Interviewer: The target is a MoaD/ThiS family protein from a Candidatus Bathyarchaeota archaeon: MEVRIRYLSREMAKLFGSDKKREIISLSDNAKYEDLLNLLNEKYKKAVETLYGGKYREMMSDVFMFICEGNFVEGMSDKKINPNSEVLVAYADIGG

The starting minibinder is: MSAFLRRLVRRIGPGDDPAIVRRFERFLDANPDFVDGYSPEEIERTVRLMFERFAAVVRRRLQ

Predicted complex (target, then binder):
């Protein structure tokens, strides 16, 4: 199945290995939101490890938001992905 | 940000620190197209969730 991702900004997209604010990700046809969250976490780890030589902060902190159909995705992690929906990836950036 | 979003934030933010609300408005202004194509109902649900998380983070940083 194809899953639509919208990143809040180009900067956000780069942290997930994308140079565009919209990305399409392929998952198995029976994928659950847990599978998507795991894949997004791996994309983040890979991009940060490449940029910072293996030292990085844990992703999936409380400043990152994954929102779909008006819900936090982690709150429906065991549910099958709705193929017609879009997942918004954002952060509560309060600056340094 | 759109007039709709500004009114929505003003409806969501009463009772919170005005500085937090102002900071959230700036955050939305920096990303004006983040809900392009969403229905008004979905925009409201999305923005309410974002504000909840944003306000919690700001409160923790300011304590």
């Amino acid at each position: 199945m194809e899953v639509r991702i919208r990143y809040l900004s180009r900067e956000m997209a780069k942290l997930f290995g994308s140079d565009k604010k919209r990305e399409i990700i392929s998952l198995s046809d029976n994928a659950k939101y847990e599978d998507l969250l795991n894949l997004l976490n791996e994309k983040y780890k890979k991009a940060v490890e490449t940029l910072y030589g293996g030292k990085y902060r844990e992703m999936m902190s409380d400043v990152f938001m994954f929102i779909c159909e008006g819900n936090f995705v982690e709150g429906m992690s065991d549910k099958k992905i709705n193929p017609n929906s879009e997942v918004l990836v954002a952060y509560a950036d309060i600056g340094g | 940000m759109s007039a709709f979003l500004r009114r929505l934030v003003r409806r969501i933010g009463p009772g919170d620190d005005p500085a937090i609300v102002r900071r959230f408005e700036r955050f939305l202004d920096a990303n004006p197209d983040f809900v392009d194509g969403y229905s008004p109902e979905e925009i409201e649900r999305t923005v309410r969730l974002m504000f909840e998380r944003f306000a919690a983070v700001v409160r923790r940083r300011l304590q």

Designer: All structures and binding effects discussed here are predicted, and none is measured.

Interviewer: The first mutant changes the binder's E to Y at position 42 and V to W at position 57. What do the originals touch?

Designer: E42 grazes the target's E69 and G70, while V57 rests on its V63 and A92. The mutant is expected to bind about equally well, so the start remains our reference. Y42 hydrogen-bonds to the backbone of those loop residues, and W57 extends to the target's D62, F64 and M65. The added contacts bring no evident benefit.

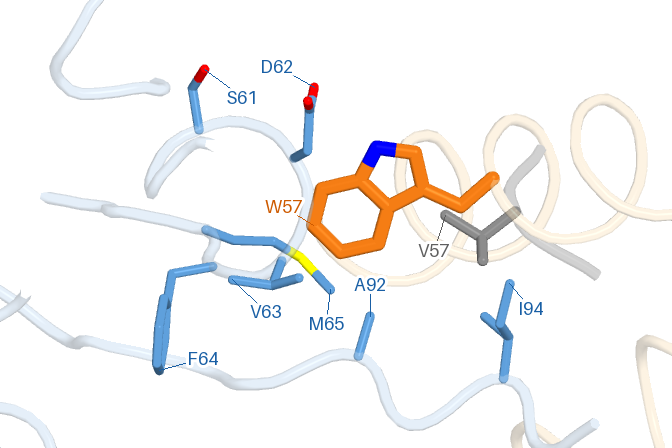
V to W at position 57 near target V63, M65 and A92, with the old side chain gray, the new orange and target residues blue. In every panel, a dashed line is a polar contact in that particular model; only those that persist from model to model count as bonds in the text.

Interviewer: What about F to L at position 27, I to T at position 43 and L to A at position 49?

Designer: F27 meets target L8, I43 has no steady partner, and L49 covers target I67 and G70 through F72. This is expected to be a stronger binder and becomes the reference. L27 keeps its contact, A49 retains I67 and F72, and binder R45 gains a hydrogen bond to the target's E69 backbone. Smaller side chains may let the helix settle closer, though no single mutation can take credit.

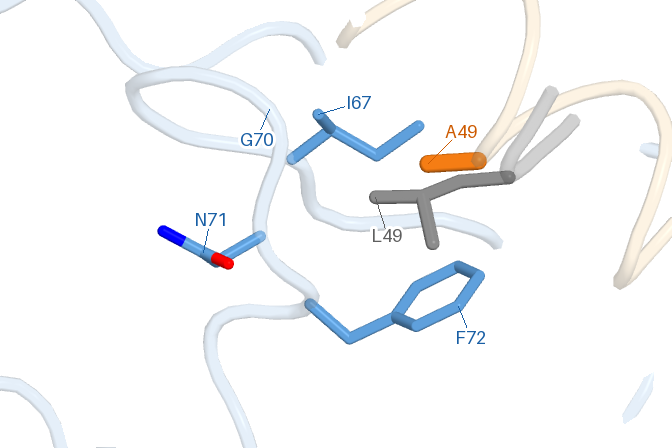
L to A at position 49 beside target I67, G70, N71 and F72.

Interviewer: And R to G at position 23, N to D at position 31, A to S at position 49 and M to A at position 50?

Designer: On the target, R23 brushes I94, N31 touches L8, A49 meets I67 and F72, and M50 lies against M65 and I67. A much weaker binder is expected, with no reliable binding arrangement. Shrinking M50 and making position 49 polar probably strips cover from a hydrophobic patch.

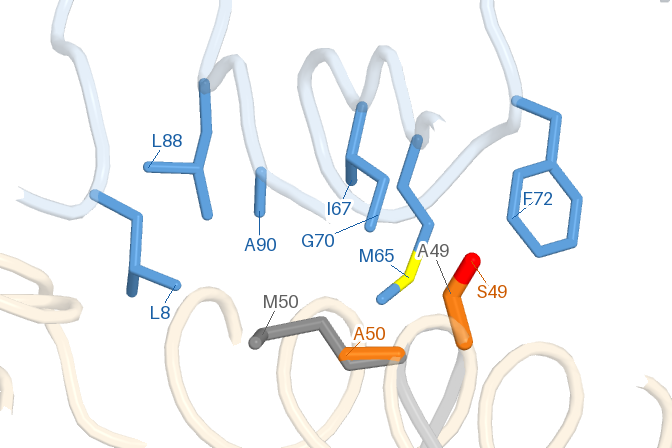
A to S at position 49 and M to A at position 50, overlaid on the reference pose near target M65, I67 and F72.

Interviewer: Next come F to I at position 34, E to T at position 42, A to D at position 49 and F to L at position 54.

Designer: F34 contacts target L8 and, through its backbone, R6. E42 touches target E69, A49 sits on I67 and F72, and F54 on A92. The mutant is expected to be a weaker binder. It shifts position: I34 reaches more hydrophobic residues but loses the R6 hydrogen bond, while T42 and L54 scarcely make contact. D49 also puts a charge against F72, which is probably unfavorable.

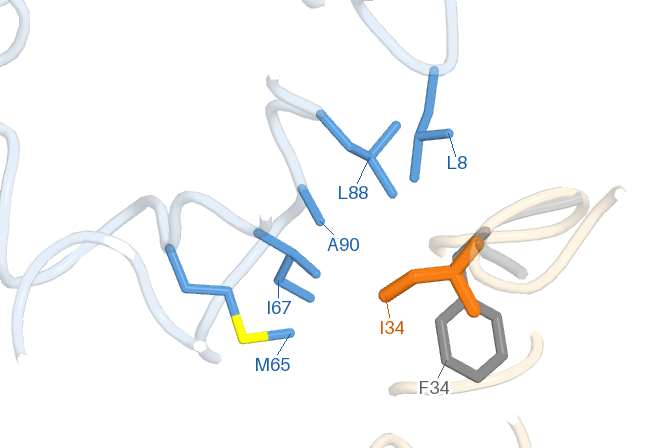
F to I at position 34 near target L8, I67, L88 and A90, with the old binder overlaid on the new pose.

Interviewer: How about I to V at position 12, V to S at position 35 and R to K at position 61?

Designer: I12 has no lasting target contact, V35 skims target R6, and R61 leans on target I94. Here the prediction is a weaker binder. K61 forms a salt bridge with target D93, but binder R53 loses its hydrogen bond to the F64 backbone, F54 leaves A92, and V57 leaves V63. The new bridge may not repay that disruption along the third helix.

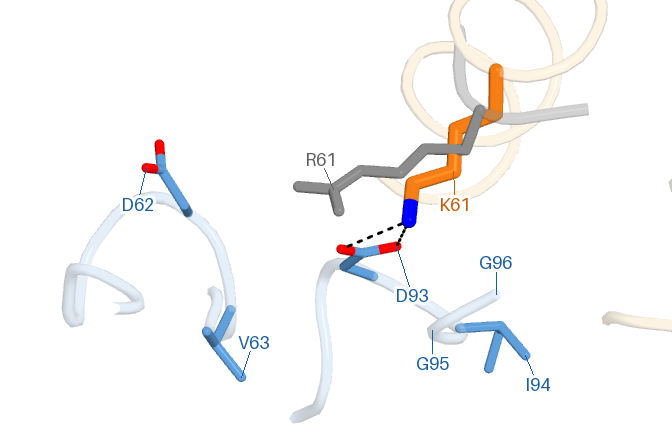
R to K at position 61 near target D93 and I94.

Interviewer: What follows from N to H at position 31, Y to N at position 38 and R to D at position 53?

Designer: N31 touches target L8, and Y38 lies on target R6 while hydrogen-bonding to E86. R53 bonds to the target's F64 backbone, rests on M65 and F72, and pairs with E74. We expect a far weaker binder, with no trustworthy pose. Aspartate is too short to replace arginine's contacts and could repel E74, although the other mutations may contribute.

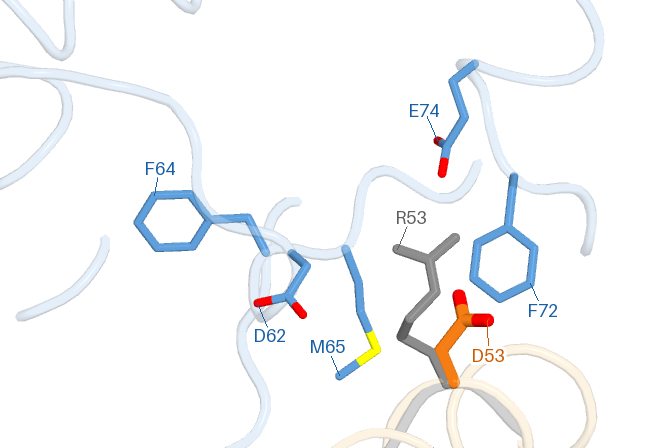
R to D at position 53, overlaid on the reference pose near target F64, M65, F72 and E74.

Interviewer: Take N to Y at position 31, F to L at position 34, E to R at position 42 and R to N at position 60.

Designer: N31 and F34 share target L8, with F34 also bonding to R6. E42 meets target E69, and R60 pairs with D62. This combination is expected to be a much weaker binder, and its placement is uncertain. Disturbing the loop around L8 while removing a salt bridge could explain that.

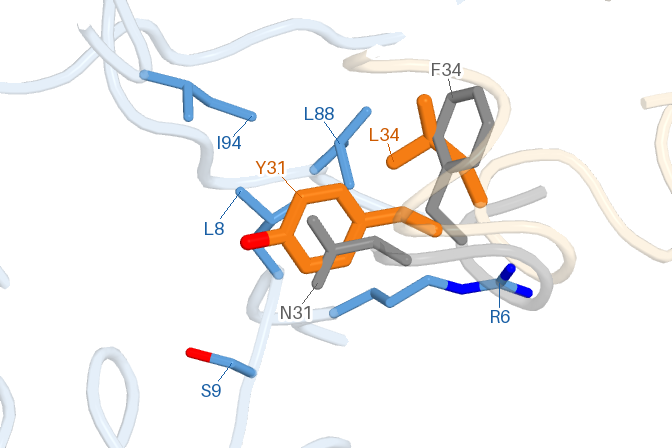
N to Y at position 31 and F to L at position 34 near target R6, L8 and S9.

Interviewer: And F to K at position 34, E to M at position 52, R to L at position 53 and V to K at position 57?

Designer: F34 holds target R6 and L8, E52 grazes F72, R53 spans F64, M65, F72 and E74, and V57 meets V63, A92 and I94. The expectation is a far weaker binder, without a dependable pose. The lysines bring charge to hydrophobic sites, while leucine cannot supply arginine's polar bonds; either could be costly.

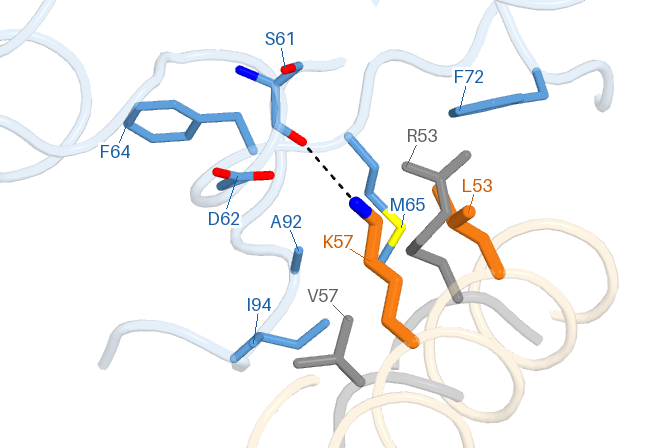
R to L at position 53 and V to K at position 57 near target F64, M65, F72 and A92.

Interviewer: What about L to V at position 8, P to R at position 14, D to S at position 16 and V to Q at position 58?

Designer: Only V58 steadily touches the target, at I94. A stronger binder is expected, and this becomes the reference. Q58 just brushes target A92 and D93, binder R61 trades I94 for a salt bridge with D93, and L27 picks up I94. That exchange may help, but so might the distant mutations, through the binder's fold.

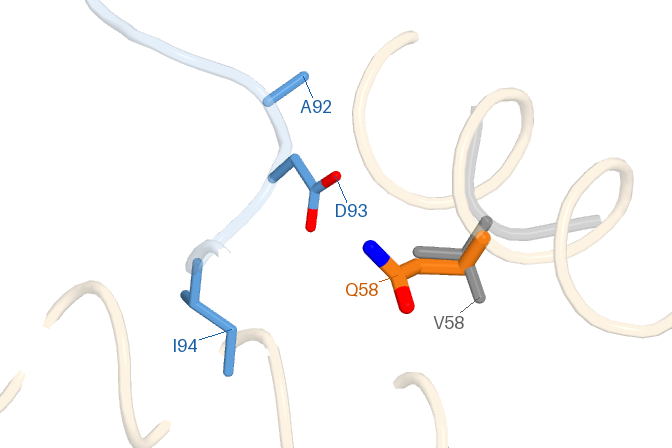
V to Q at position 58 beside target A92, D93 and I94.

Interviewer: Now D to V at position 33 and R to K at position 60?

Designer: D33 forms a salt bridge with target K21 and a backbone hydrogen bond with R6, while R60 pairs with target D62. The mutant is expected to be a much weaker binder, and no convincing pose emerges. Valine cannot pair with K21, and lysine may not reproduce arginine's geometry. Their effects cannot be separated here.

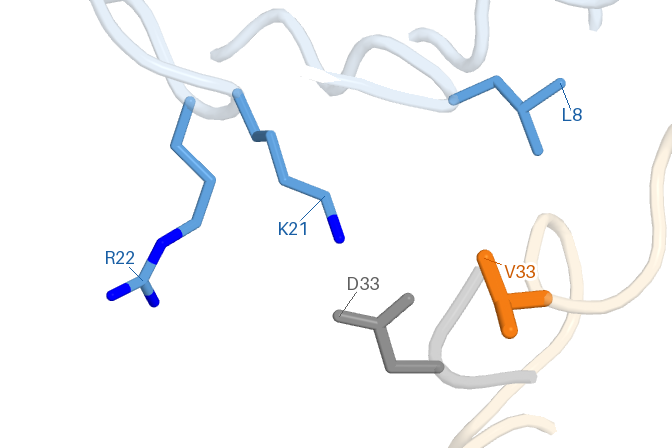
D to V at position 33 near target L8, K21 and R22.

Interviewer: And A to S at position 3 with V to A at position 35?

Designer: A3 makes no steady target contact, and V35 only skims target R6. Together they give what is expected to be a stronger binder, our new reference. Neither gains a partner, and binder L27 loses target I94, so the contacts don't explain the improvement.

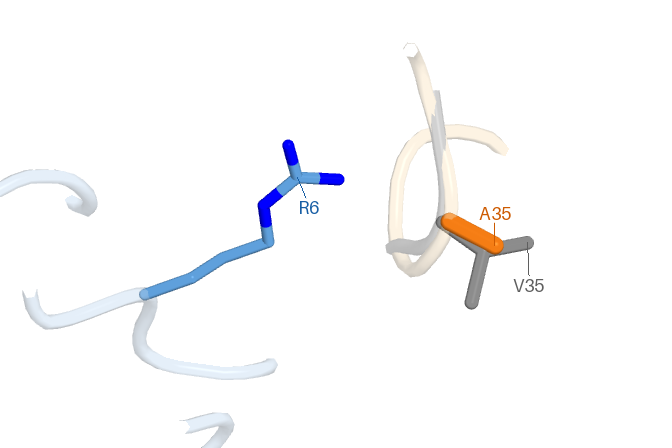
V to A at position 35 near target R6.

Interviewer: How does N to T at position 31 fare with V to A at position 57?

Designer: N31 sits against target L8, and V57 against V63 and A92. It is expected to be a far weaker binder, with no credible placement. Alanine may leave a hydrophobic gap, and threonine's branching could distort the binder's loop.

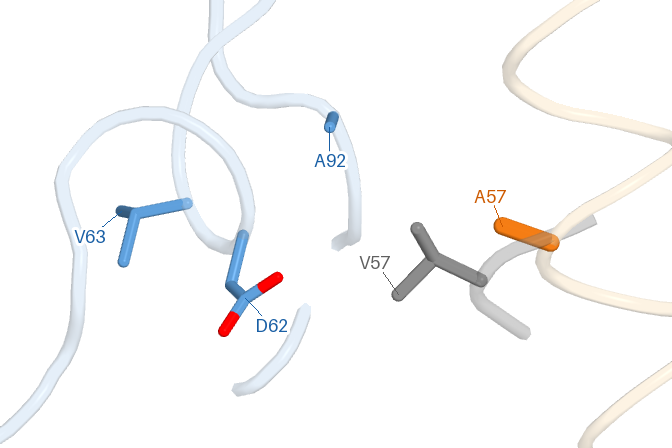
V to A at position 57 near target D62, V63 and A92.

Interviewer: Consider S to A at position 3, N to F at position 31, Q to T at position 58 and R to K at position 61.

Designer: S3 has no steady partner, N31 touches target L8, Q58 now rests on I94, and R61 pairs with D93. Expect a much weaker binder. F31 adds target S9 and Y91, and K61 keeps the bridge, but T58 loses contact. Binder L27 also leaves L8, and D33 loses its R6 bond. Every replacement of N31 so far accompanies a predicted loss, suggesting asparagine supports the loop's shape, though it never changes alone.

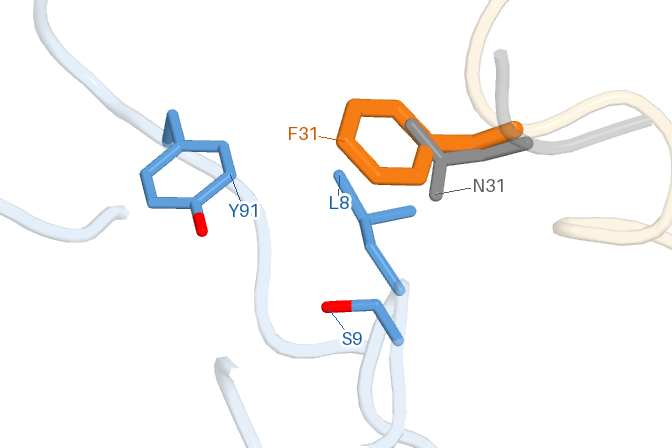
N to F at position 31 beside target L8, S9 and Y91.

Interviewer: What about E to W at position 42 and R to I at position 53?

Designer: E42 touches target E69, while R53 bonds to F64 and E74 and lies across M65 and F72. This pair is expected to make a far weaker binder. W42 keeps E69 and I53 keeps the hydrophobic contacts, but both polar bonds vanish. Their loss is the likelier cause, since an earlier mutant tolerates an aromatic residue at position 42.

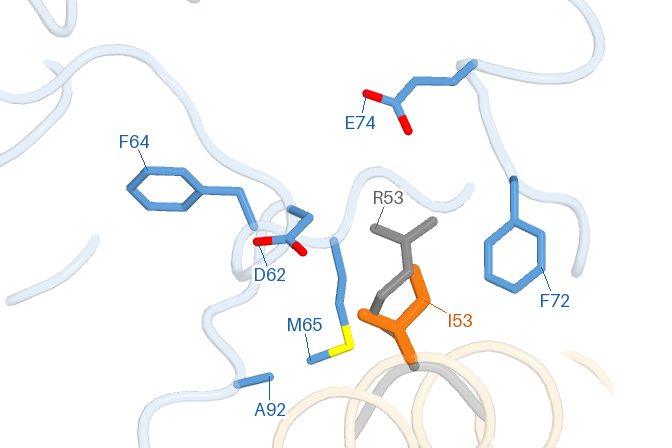
R to I at position 53 near target F64, M65, F72 and E74.

Interviewer: And G to S at position 13 with R to K at position 61?

Designer: G13 has no regular target contact, and R61 pairs with target D93. The predicted result is a much weaker binder. K61 preserves the bridge, yet binder R53, F54 and V57 lose target F64, A92 and V63 respectively. The same losses appear in the first mutant carrying K61, which points toward lysine, although replacing glycine could also strain the fold.

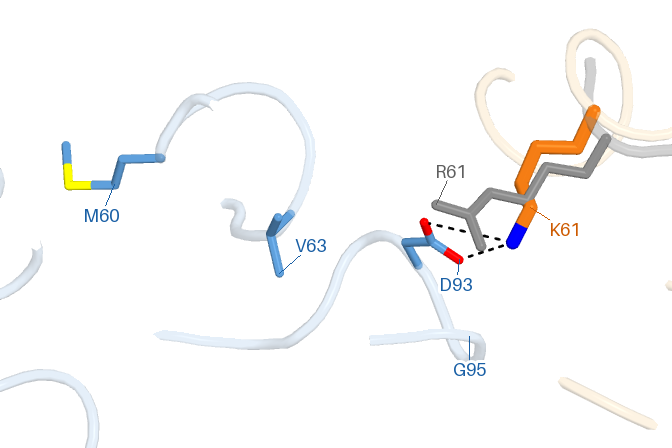
R to K at position 61 near target V63, D93 and G95.

Interviewer: What happens with R to Q at position 45, A to N at position 49, R to I at position 53 and V to M at position 57?

Designer: R45 bonds to the target's E69 backbone, A49 meets I67 and F72, R53 holds F64, M65, F72 and E74, and V57 touches V63 and A92. A far weaker binder is expected. The pose moves, with Q45 detached, N49 on target G70, I53 spreading toward I67 and N71, and M57 on M65 and F72. Without the arginines' directional bonds, the helix probably slides out of register.

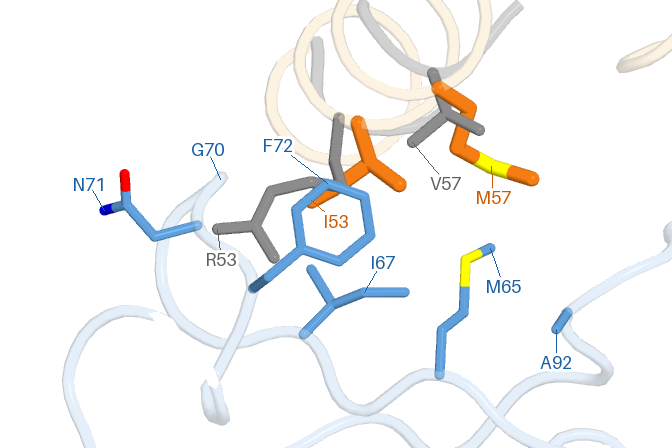
R to I at position 53 and V to M at position 57 near target M65, I67 and F72, with the old binder overlaid on the new pose.

Interviewer: Which design comes out best overall?

Designer: The reference that gains S3 and A35, and also carries V8, R14, S16, L27, T43, A49 and Q58. It is expected to be a much stronger binder than the start, and its interface is confidently predicted.

Its sequence is: MSSFLRRVVRRIGRGSDPAIVRRFERLLDANPDFADGYSPEETERTVRAMFERFAAVQRRRLQ

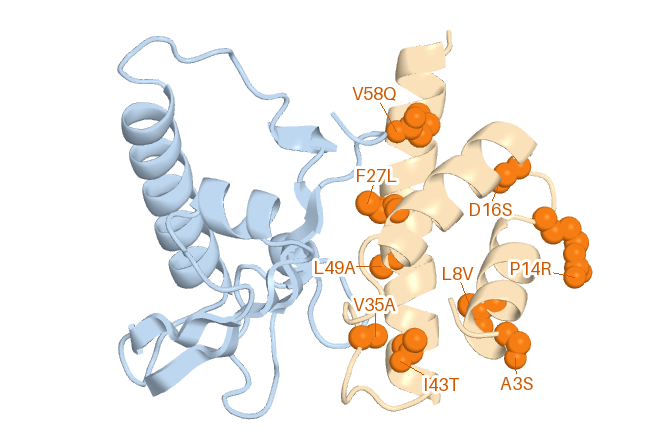
The final complex, with the target pale blue, the binder pale orange and side chains that differ from the start as orange spheres.

Interviewer: What does this target want from a binder?

Designer: The predictions favor hydrophobic cover framed by specific polar bonds. On the binder's third helix, small A49 and longer M50 cover the target's M65, I67 and F72 patch, while F54 and V57 meet V63, A92 and I94. Arginine is favored at position 53, where it combines packing with bonds to target F64 and E74, and at positions 60 and 61, opposite D62 and D93.

Binder L27, N31 and F34 gather around target L8. The loop's backbone bonds to target R6, acidic D33 pairs with K21, and Y38 hydrogen-bonds to E86.

Although these mutations always come in groups, the predictions argue against polar residues at position 49, charge or alanine at position 57, lysine in place of the arginines at positions 60 and 61, and replacing N31, D33, F34 or R53. Extra bulk and extra contacts do not reliably improve predicted binding.